Nanobody variants against a DUF982 domain-containing protein from Labrys

Target sequence: MSTIPFHHPVSFRLGKGRVVVVRSVQEALDFLDNRWPEVGDDLYIAARSACLEALMDPGKAKAARYAFIDALGEAGLEPAFEFGFMAAMANSSRHRMSS

Starting nanobody, numbered sequentially along the chain: QVQLQESGGGLVQAGGSLRLSCAASGSTSSITLYGWYRQAPGKQRELVAVIRGGRTYYADSVKGRFTISRDNAKNTVYLQMDSLRPEDTAVYYCNAIPLRGRTKEYWGQGTQVTVSS

In silico complex, binder last:
Amino acid sequence: MSTIPFHHPVSFRLGKGRVVVVRSVQEALDFLDNRWPEVGDDLYIAARSACLEALMDPGKAKAARYAFIDALGEAGLEPAFEFGFMAAMANSSRHRMSS
Amino acid sequence: QVQLQESGGGLVQAGGSLRLSCAASGSTSSITLYGWYRQAPGKQRELVAVIRGGRTYYADSVKGRFTISRDNAKNTVYLQMDSLRPEDTAVYYCNAIPLRGRTKEYWGQGTQVTVSS
Repeated sequence: MSTIPFHHPVSFRLGKGRVVVVRSVQEALDFLDNRWPEVGDDLYIAARSACLEALMDPGKAKAARYAFIDALGEAGLEPAFEFGFMAAMANSSRHRMSS
Repeated sequence: QVQLQESGGGLVQAGGSLRLSCAASGSTSSITLYGWYRQAPGKQRELVAVIRGGRTYYADSVKGRFTISRDNAKNTVYLQMDSLRPEDTAVYYCNAIPLRGRTKEYWGQGTQVTVSS
């Protein structure tokens, strides 16, 4: 019936614009469907599939979030995180995200 | 490798019904997830319904009025649209995604549905 939230929002920079914040499976799917750069590769398709699956099975929202983050990395739309996350990323190496 | 062809669109009066078909051809054995989208002029593309196996999802705007179904023998996905409203007017697109996300997704060319009041 309602929005399927991510356990933690996904934030990223889009072009020269402000940070975009995506808070749900529905918002991620809307971004994938309507605002994605024209380079749609394997991780983009995996993210669309994972988000659609999560619509049918909300227990998969976490997997959809990670698939969305991976697709952002593939498209060069790297996540921008709150202060605590930035520190954690520096501590865990230079990987953008793990799947 | 996979081609999707929509049909069944047209002009219908409010309260009427239409059934859209999406015929899939080519290397369809890996396709497990089908969806219907729609786009009205000047609006963003909107997910309408999705089906995988026995599970379905419907947008709130169409729940109770539209039904997605699949006929595996014909490699065809249907969208039964009942109690149509003028706001359902849009181009309707079929979308198909293979089981693994490392293959190309597929889109049909679209079929116009126009609901007059």

All structures and outcomes here are computed predictions, and none has been checked by experiment.

1. R52->K + E105->D. In the binder's CDR2, R52 forms a salt bridge with target E53 and lies against target M56. In CDR3, E105 pairs with target R48 and touches target I45. The variant ranks higher and becomes the parent sequence. Both shorter side chains keep their salt bridges, although K52 sits near the like-charged target K60. Binder I97 gains contact with target L52, while binder R55 loses its pairing with target E53. The same charges on shorter arms may let the surfaces settle together better, but neither swap can be credited alone.

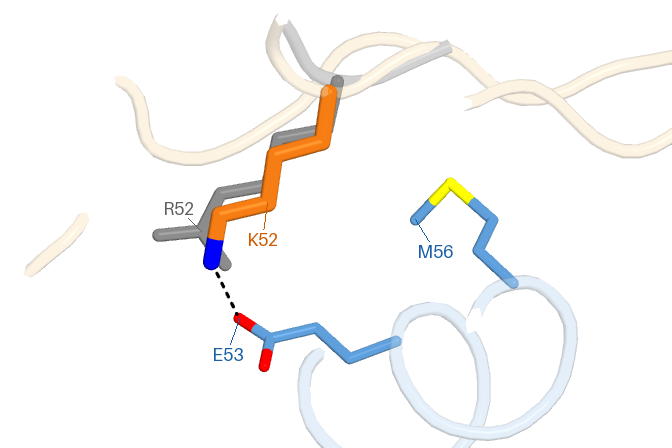
R52->K beside target E53 and M56, with the old side chain in gray, the new one in orange and target residues in blue. Throughout, dashed lines are the polar contacts of just the one model drawn; some don't hold up in repeat predictions, and the text doesn't count them.

2. T103->L. Binder T103, in CDR3, only grazes target D42 and I45. The ranking is essentially unchanged, and the parent sequence stays. Leucine merely brushes target I45, and binder R102 picks up a backbone hydrogen bond to target D42. In this loop conformation, position 103 seems too peripheral for extra hydrophobic surface to matter.

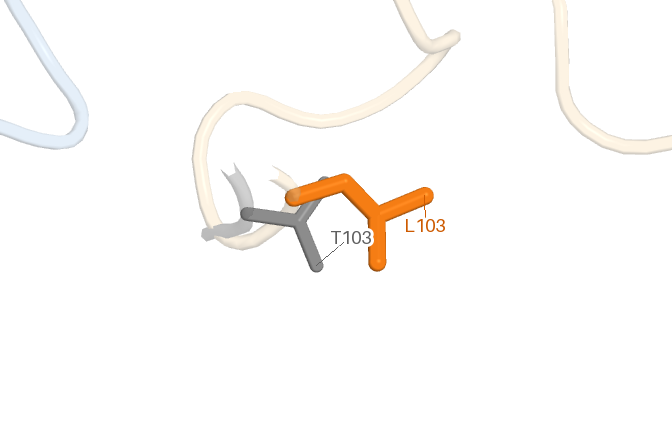
T103->L, with no target residue near enough to be drawn.

3. Y57->L. Binder Y57, in CDR2, rests against target L55. The model finds this variant less likely to bind, so it is dropped. Leucine touches both L55 and M56 of the target, so no lost contact explains the result. The broad, flat ring may cover this hydrophobic patch better than a branched side chain.

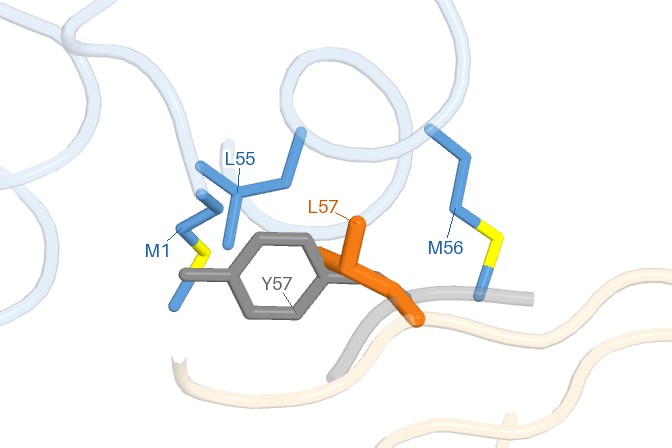
Y57->L with target M1, L55 and M56.

4. L33->K + I97->L. Binder L33, in CDR1, contacts target L52, and binder I97, in CDR3, contacts target S49 and L52. The variant ranks far lower and is discarded. The model cannot place it on the target with confidence, so there are no new contacts to read. Burying a lysine charge against a leucine is a plausible cost, though the altered branching at 97 may also contribute.

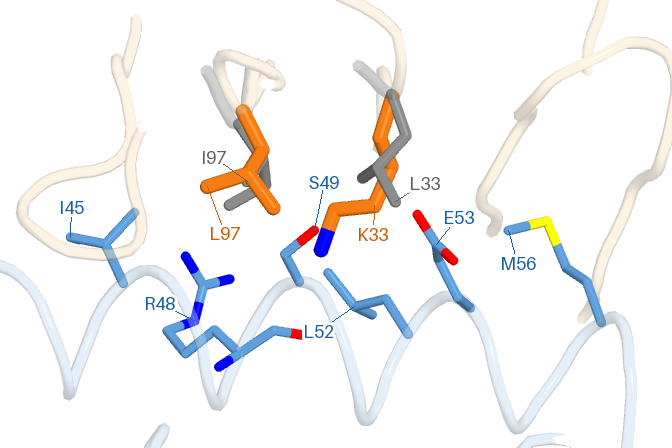
L33->K + I97->L overlaid on the parent's pose, with target residues including R48, S49, L52 and M56.

5. R55->N + N95->E. Binder R55, in CDR2, lies along target M56 and forms a salt bridge with target D57, near target K60. Binder N95, at the base of CDR3, hydrogen-bonds to target R48. Together the swaps are expected to reduce affinity, and the parent sequence is kept. N55 retains only the M56 contact, while E95 makes a salt bridge with R48. That arginine already pairs with binder D105, so another acid may add little while being costly to bury. The two effects cannot be separated here.

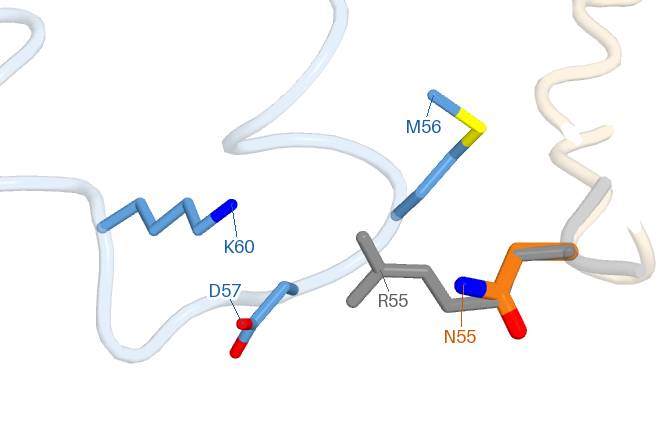
R55->N with target M56, D57 and K60.

6. K52->E + D105->N. Binder K52 pairs with target E53 and touches target M56, while binder D105 pairs with target R48 and touches target I45. This variant is expected to be a weaker binder and is set aside. E52 still reaches M56 but now puts a negative charge next to E53. N105 hydrogen-bonds to target Y44 and R48 without the ionic pairing. The loss of charge complementarity at these sites is the likely cause.

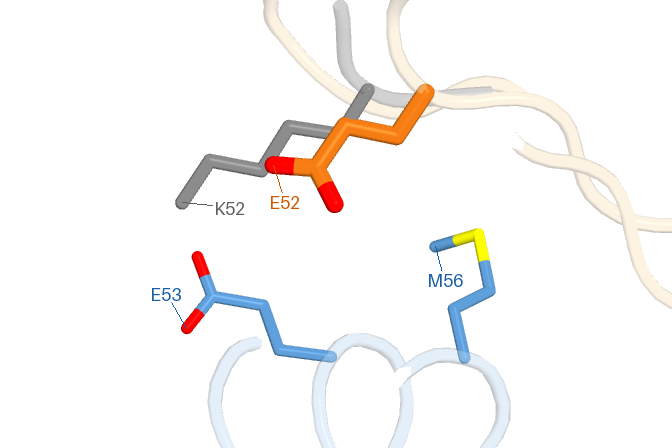
K52->E with target E53 and M56.

7. K52->F + D105->A. The same binder residues are swapped, with their salt bridges to target E53 and R48, respectively. By the model, the variant is much less likely to bind, and it is not carried forward. No reliable arrangement of the complex emerges. Neither new side chain can offer a charge or a hydrogen bond, which may leave both charged target residues poorly compensated.

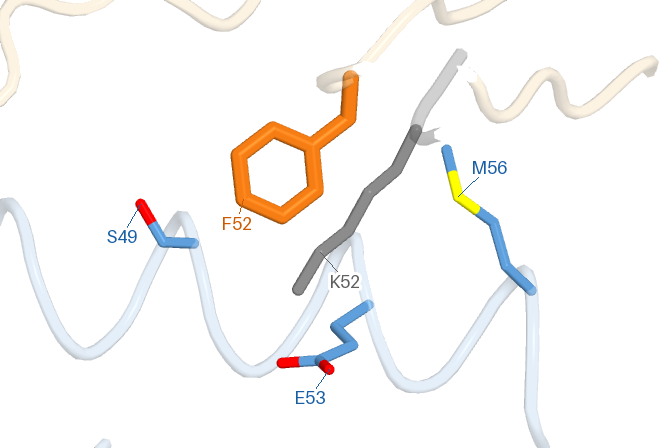
K52->F with target S49, E53 and M56.

8. L33->V + Y57->H. Binder L33 and Y57 lie against target L52 and L55, respectively. The pair ranks lower, leaving the parent sequence in place. V33 still meets L52, and H57 touches target M1 as well as L55, so the contacts give no clear explanation. Both replacements are smaller and histidine is more polar, which may mean thinner coverage of the target's leucines.

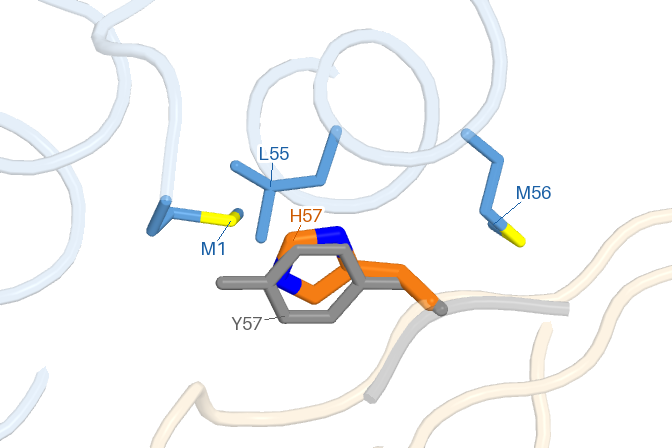
Y57->H with target M1, L55 and M56.

9. R55->K. Binder R55 touches target M56 and pairs with target D57, close to target K60. Predicted binding stays about level, and the swap is not adopted. Lysine keeps the M56 contact but loses the salt bridge, and it no longer crowds the charge of K60. The bridge to D57 therefore looks dispensable, and its loss alone probably does not explain variant 5.

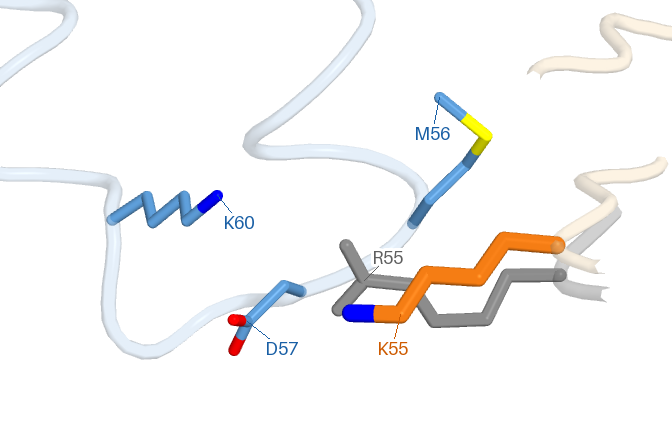
R55->K with target M56, D57 and K60.

10. D105->Y. Binder D105 sits against target I45 and pairs with target R48. A weaker binder is expected from this swap, so aspartate stays. Tyrosine contacts target Y44 instead, and the salt bridge is gone. Further away, binder V50 and K52 lose target M56, and binder I97 loses target S49 as binder L33 gains it. The bulky ring appears both to remove a useful charge pair and to shift the fit along the helix.

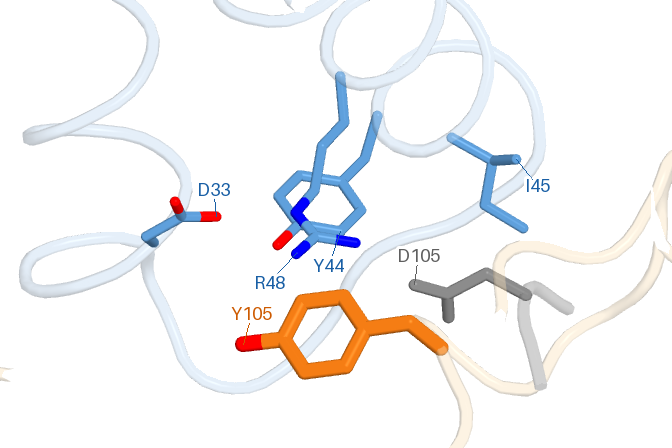
D105->Y with target D33, Y44, I45 and R48.

11. K52->F. Binder K52, which pairs with target E53 and leans on target M56, is now swapped alone. The variant ranks lower and is dropped. Phenylalanine touches both residues but cannot form the salt bridge, suggesting that the positive charge matters beyond simply filling the space. The decline is milder than in variant 7, which implies that D105->A added to the damage there.

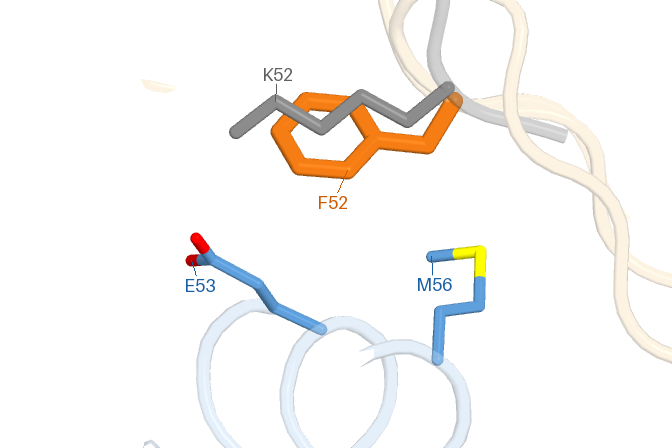
K52->F with target E53 and M56.

12. V50->Y + N95->E. Binder V50, in CDR2, fits against target L52 and M56, and binder N95 hydrogen-bonds to target R48. The combination is expected to reduce affinity and is not kept. Y50 contacts only L52, and E95 again pairs with R48. Binder framework residue Y37 loses its hydrogen bonds to target D33 and R48. Either a ring too large for position 50 or the longer acid at 95 could displace this network. Glutamate at 95 features in variant 5 too, but is not isolated in either.

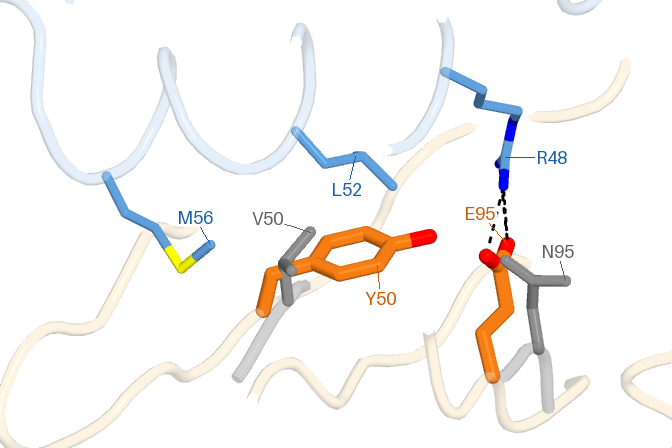
V50->Y + N95->E with target R48, L52 and M56.

13. L33->Y + I97->Q. Binder L33 and I97 both meet target L52, and I97 also touches target S49. The model rates the variant less likely to bind, and the parent sequence carries on. Y33 spreads over target S49, L52 and M56, hydrogen-bonding to target E53 and the S49 backbone. Q97 hydrogen-bonds to target R48 and S49. Binder R55 regains target E53, but binder L47 and position 97 both lose target L52. The new polar bonds apparently do not repay the disturbed hydrophobic packing around that leucine.

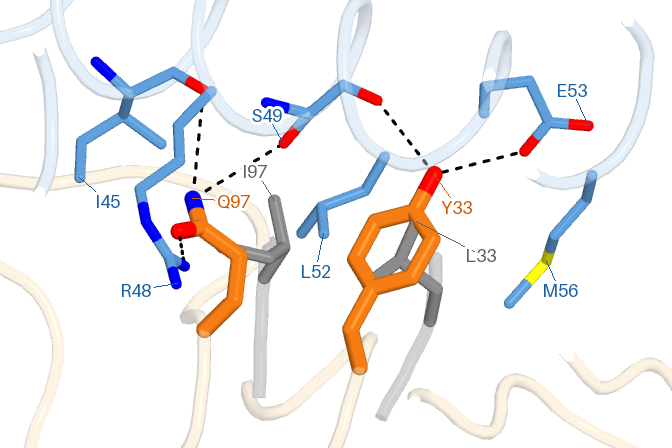
L33->Y + I97->Q with target residues including R48, S49, L52, E53 and M56.

14. I51->M + N95->D. Binder I51, in CDR2, makes only glancing contact with target M56, and binder N95 hydrogen-bonds to target R48. The variant ranks about level with the parent sequence, which is retained. M51 remains marginal. D95 forms a salt bridge with R48 while binder D105 loses its own, so the arginine seems simply to trade partners. New contacts from binder L33 to target S49 and from binder K104 to target E38 bring no net gain.

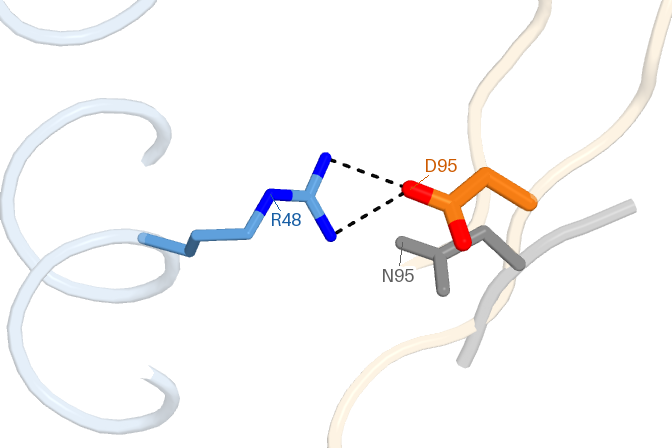
N95->D with target R48.

15. V50->P + T103->L. Binder V50 contacts target L52 and M56, while binder T103 skims target D42 and I45. These swaps are expected to enhance affinity, and the variant becomes the parent sequence. P50 keeps both hydrophobic contacts, L103 reaches target D41, and binder I97 loses target L52. Since T103->L alone was neutral in variant 2, the gain probably comes from proline or from the combination. Its compact ring may fit snugly while stiffening the start of CDR2, though the contacts themselves show little reason for the gain.

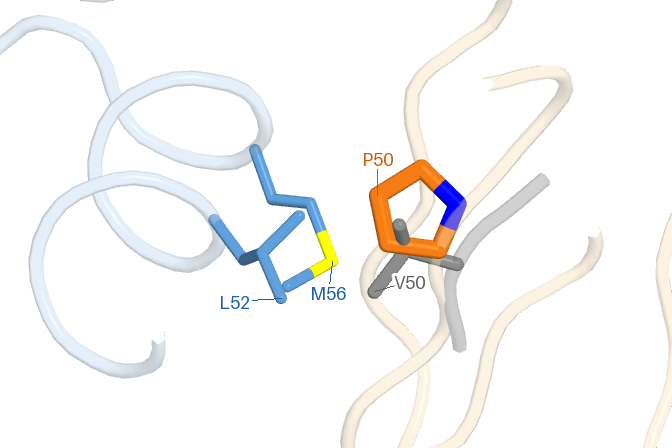
V50->P with target L52 and M56.

16. L33->I + Y57->R. In the current parent sequence, binder L33 touches target S49, L52 and M56, and binder Y57 touches target L55. Predicted affinity hardly moves, so neither swap is taken up. I33 preserves the leucine's contacts. R57 stretches across target M1, L55 and M56 and hydrogen-bonds to the backbone of target S2 and L55. Binder I97 regains target L52, but binder Y37 loses its hydrogen bond to target D33. The gains and losses may roughly cancel.

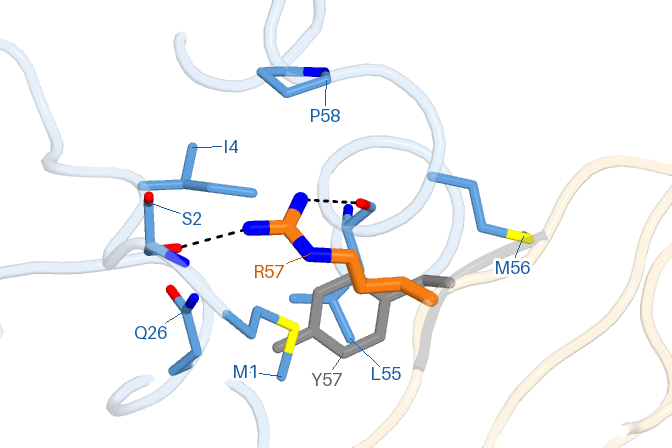
Y57->R with target residues including M1, S2, L55 and M56.

17. P98->Q. Binder P98, in CDR3, sits against target I45. The variant ranks far higher and takes over as the parent sequence. Glutamine itself makes only faint contact with I45, but its neighbours move in: binder L99 meets target S49, and binder L103 settles against target D42 and I45. Removing proline's backbone constraint probably lets the loop lie closer along the helix. The leucine at 103, which did little in variant 2, now has a surface to rest on.

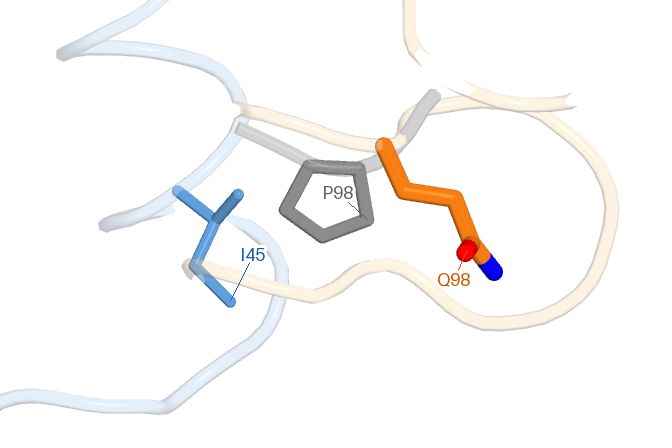
P98->Q with target I45.

18. Y57->R + I97->L. Binder Y57 now covers target L55 and M56, and binder I97 lies against target R48 and S49. This variant is expected to be a weaker binder, and the parent sequence stands. R57 touches target M1 and L55 and hydrogen-bonds to the L55 backbone, but misses M56. L97 keeps the isoleucine's partners. Arginine was tolerated in variant 16, and I97->L also appears in variant 4, so isoleucine's shape may matter. With a different parent and paired swaps, that remains uncertain.

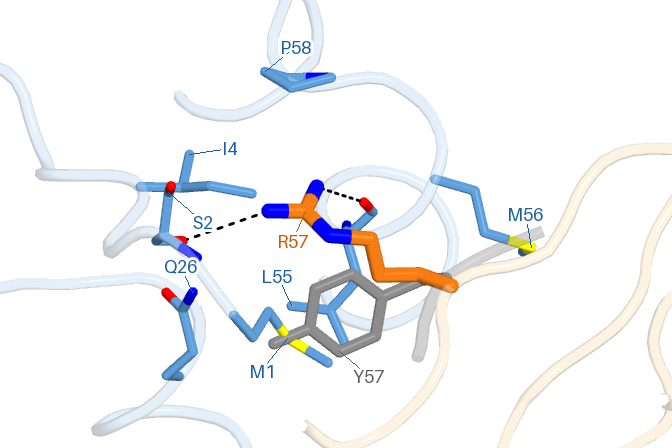
Y57->R with target residues including M1, S2, L55 and M56.

19. P50->M. Binder P50 nestles against target L52 and M56. The model makes this variant much less likely to bind, so proline stays. Methionine keeps both contacts and adds target L55, yet binder K52 loses its packing against target E53 and binder Y57 loses target M56. The longer side chain may wedge CDR2 away from the helix, and proline's rigidity is lost too. Along with variant 12, this suggests that position 50 has room only for a compact residue.

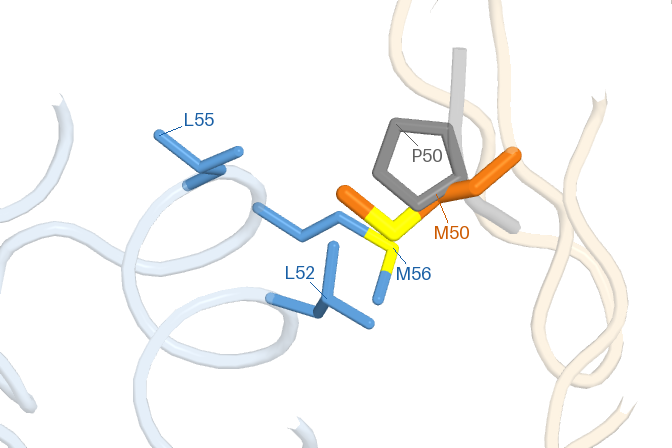
P50->M with target L52, L55 and M56.

The best design overall is variant 17, which carries V50->P + R52->K + P98->Q + T103->L + E105->D. It ranks far higher than the starting nanobody, and its interface is predicted with confidence.

Final sequence: QVQLQESGGGLVQAGGSLRLSCAASGSTSSITLYGWYRQAPGKQRELVAPIKGGRTYYADSVKGRFTISRDNAKNTVYLQMDSLRPEDTAVYYCNAIQLRGRLKDYWGQGTQVTVSS

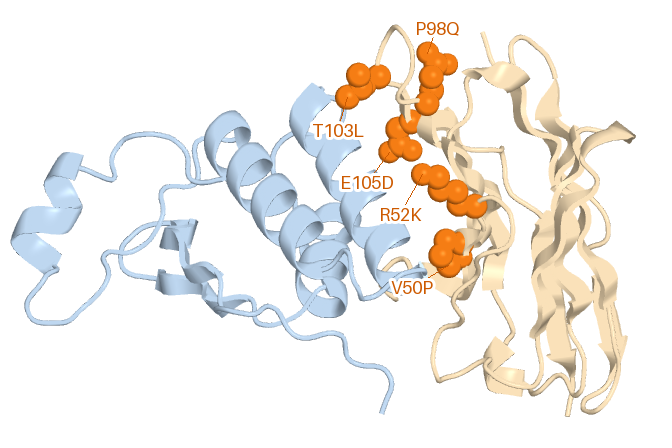
The whole final complex, with the target in pale blue, the binder in pale orange and the side chains that differ from the start as orange spheres.

For this target, the predictions favor a binder that covers the helical face from D42 to M56, with a close hydrophobic fit flanked by complementary charges. Target L52, L55 and M56 form the hydrophobic patch, met by binder L33, L47, P50 and Y57. Position 50 does best with a compact side chain, and position 33 with leucine or probably isoleucine. Tyrosine is not bettered at 57, nor isoleucine at 97, beside target R48 and S49.

On the polar side, the model prefers a positive residue at binder 52 facing target E53, and a short acid at binder 105 facing target R48. Binder N95 and Y37 also hydrogen-bond to that arginine. Framework residues Y37, Q44 and R45 hold target D33 and N34, although no swap tests them. Binder 55 accepts arginine or lysine. In CDR3, glutamine in place of proline at 98 is strongly favored, apparently because it lets binder L99 reach target S49 and binder L103 reach target D42, I45 and A46.

The predictions argue against bulk at binder 50 and against aromatic replacements for the charges at 52 and 105. From paired swaps, they more tentatively disfavor an acid at 52, glutamate at 95, and charged or polar side chains at 33 and 97. Extra contacts from a swapped residue are a poor guide to predicted affinity here, and it seems to matter more that its neighbours stay seated on the helix.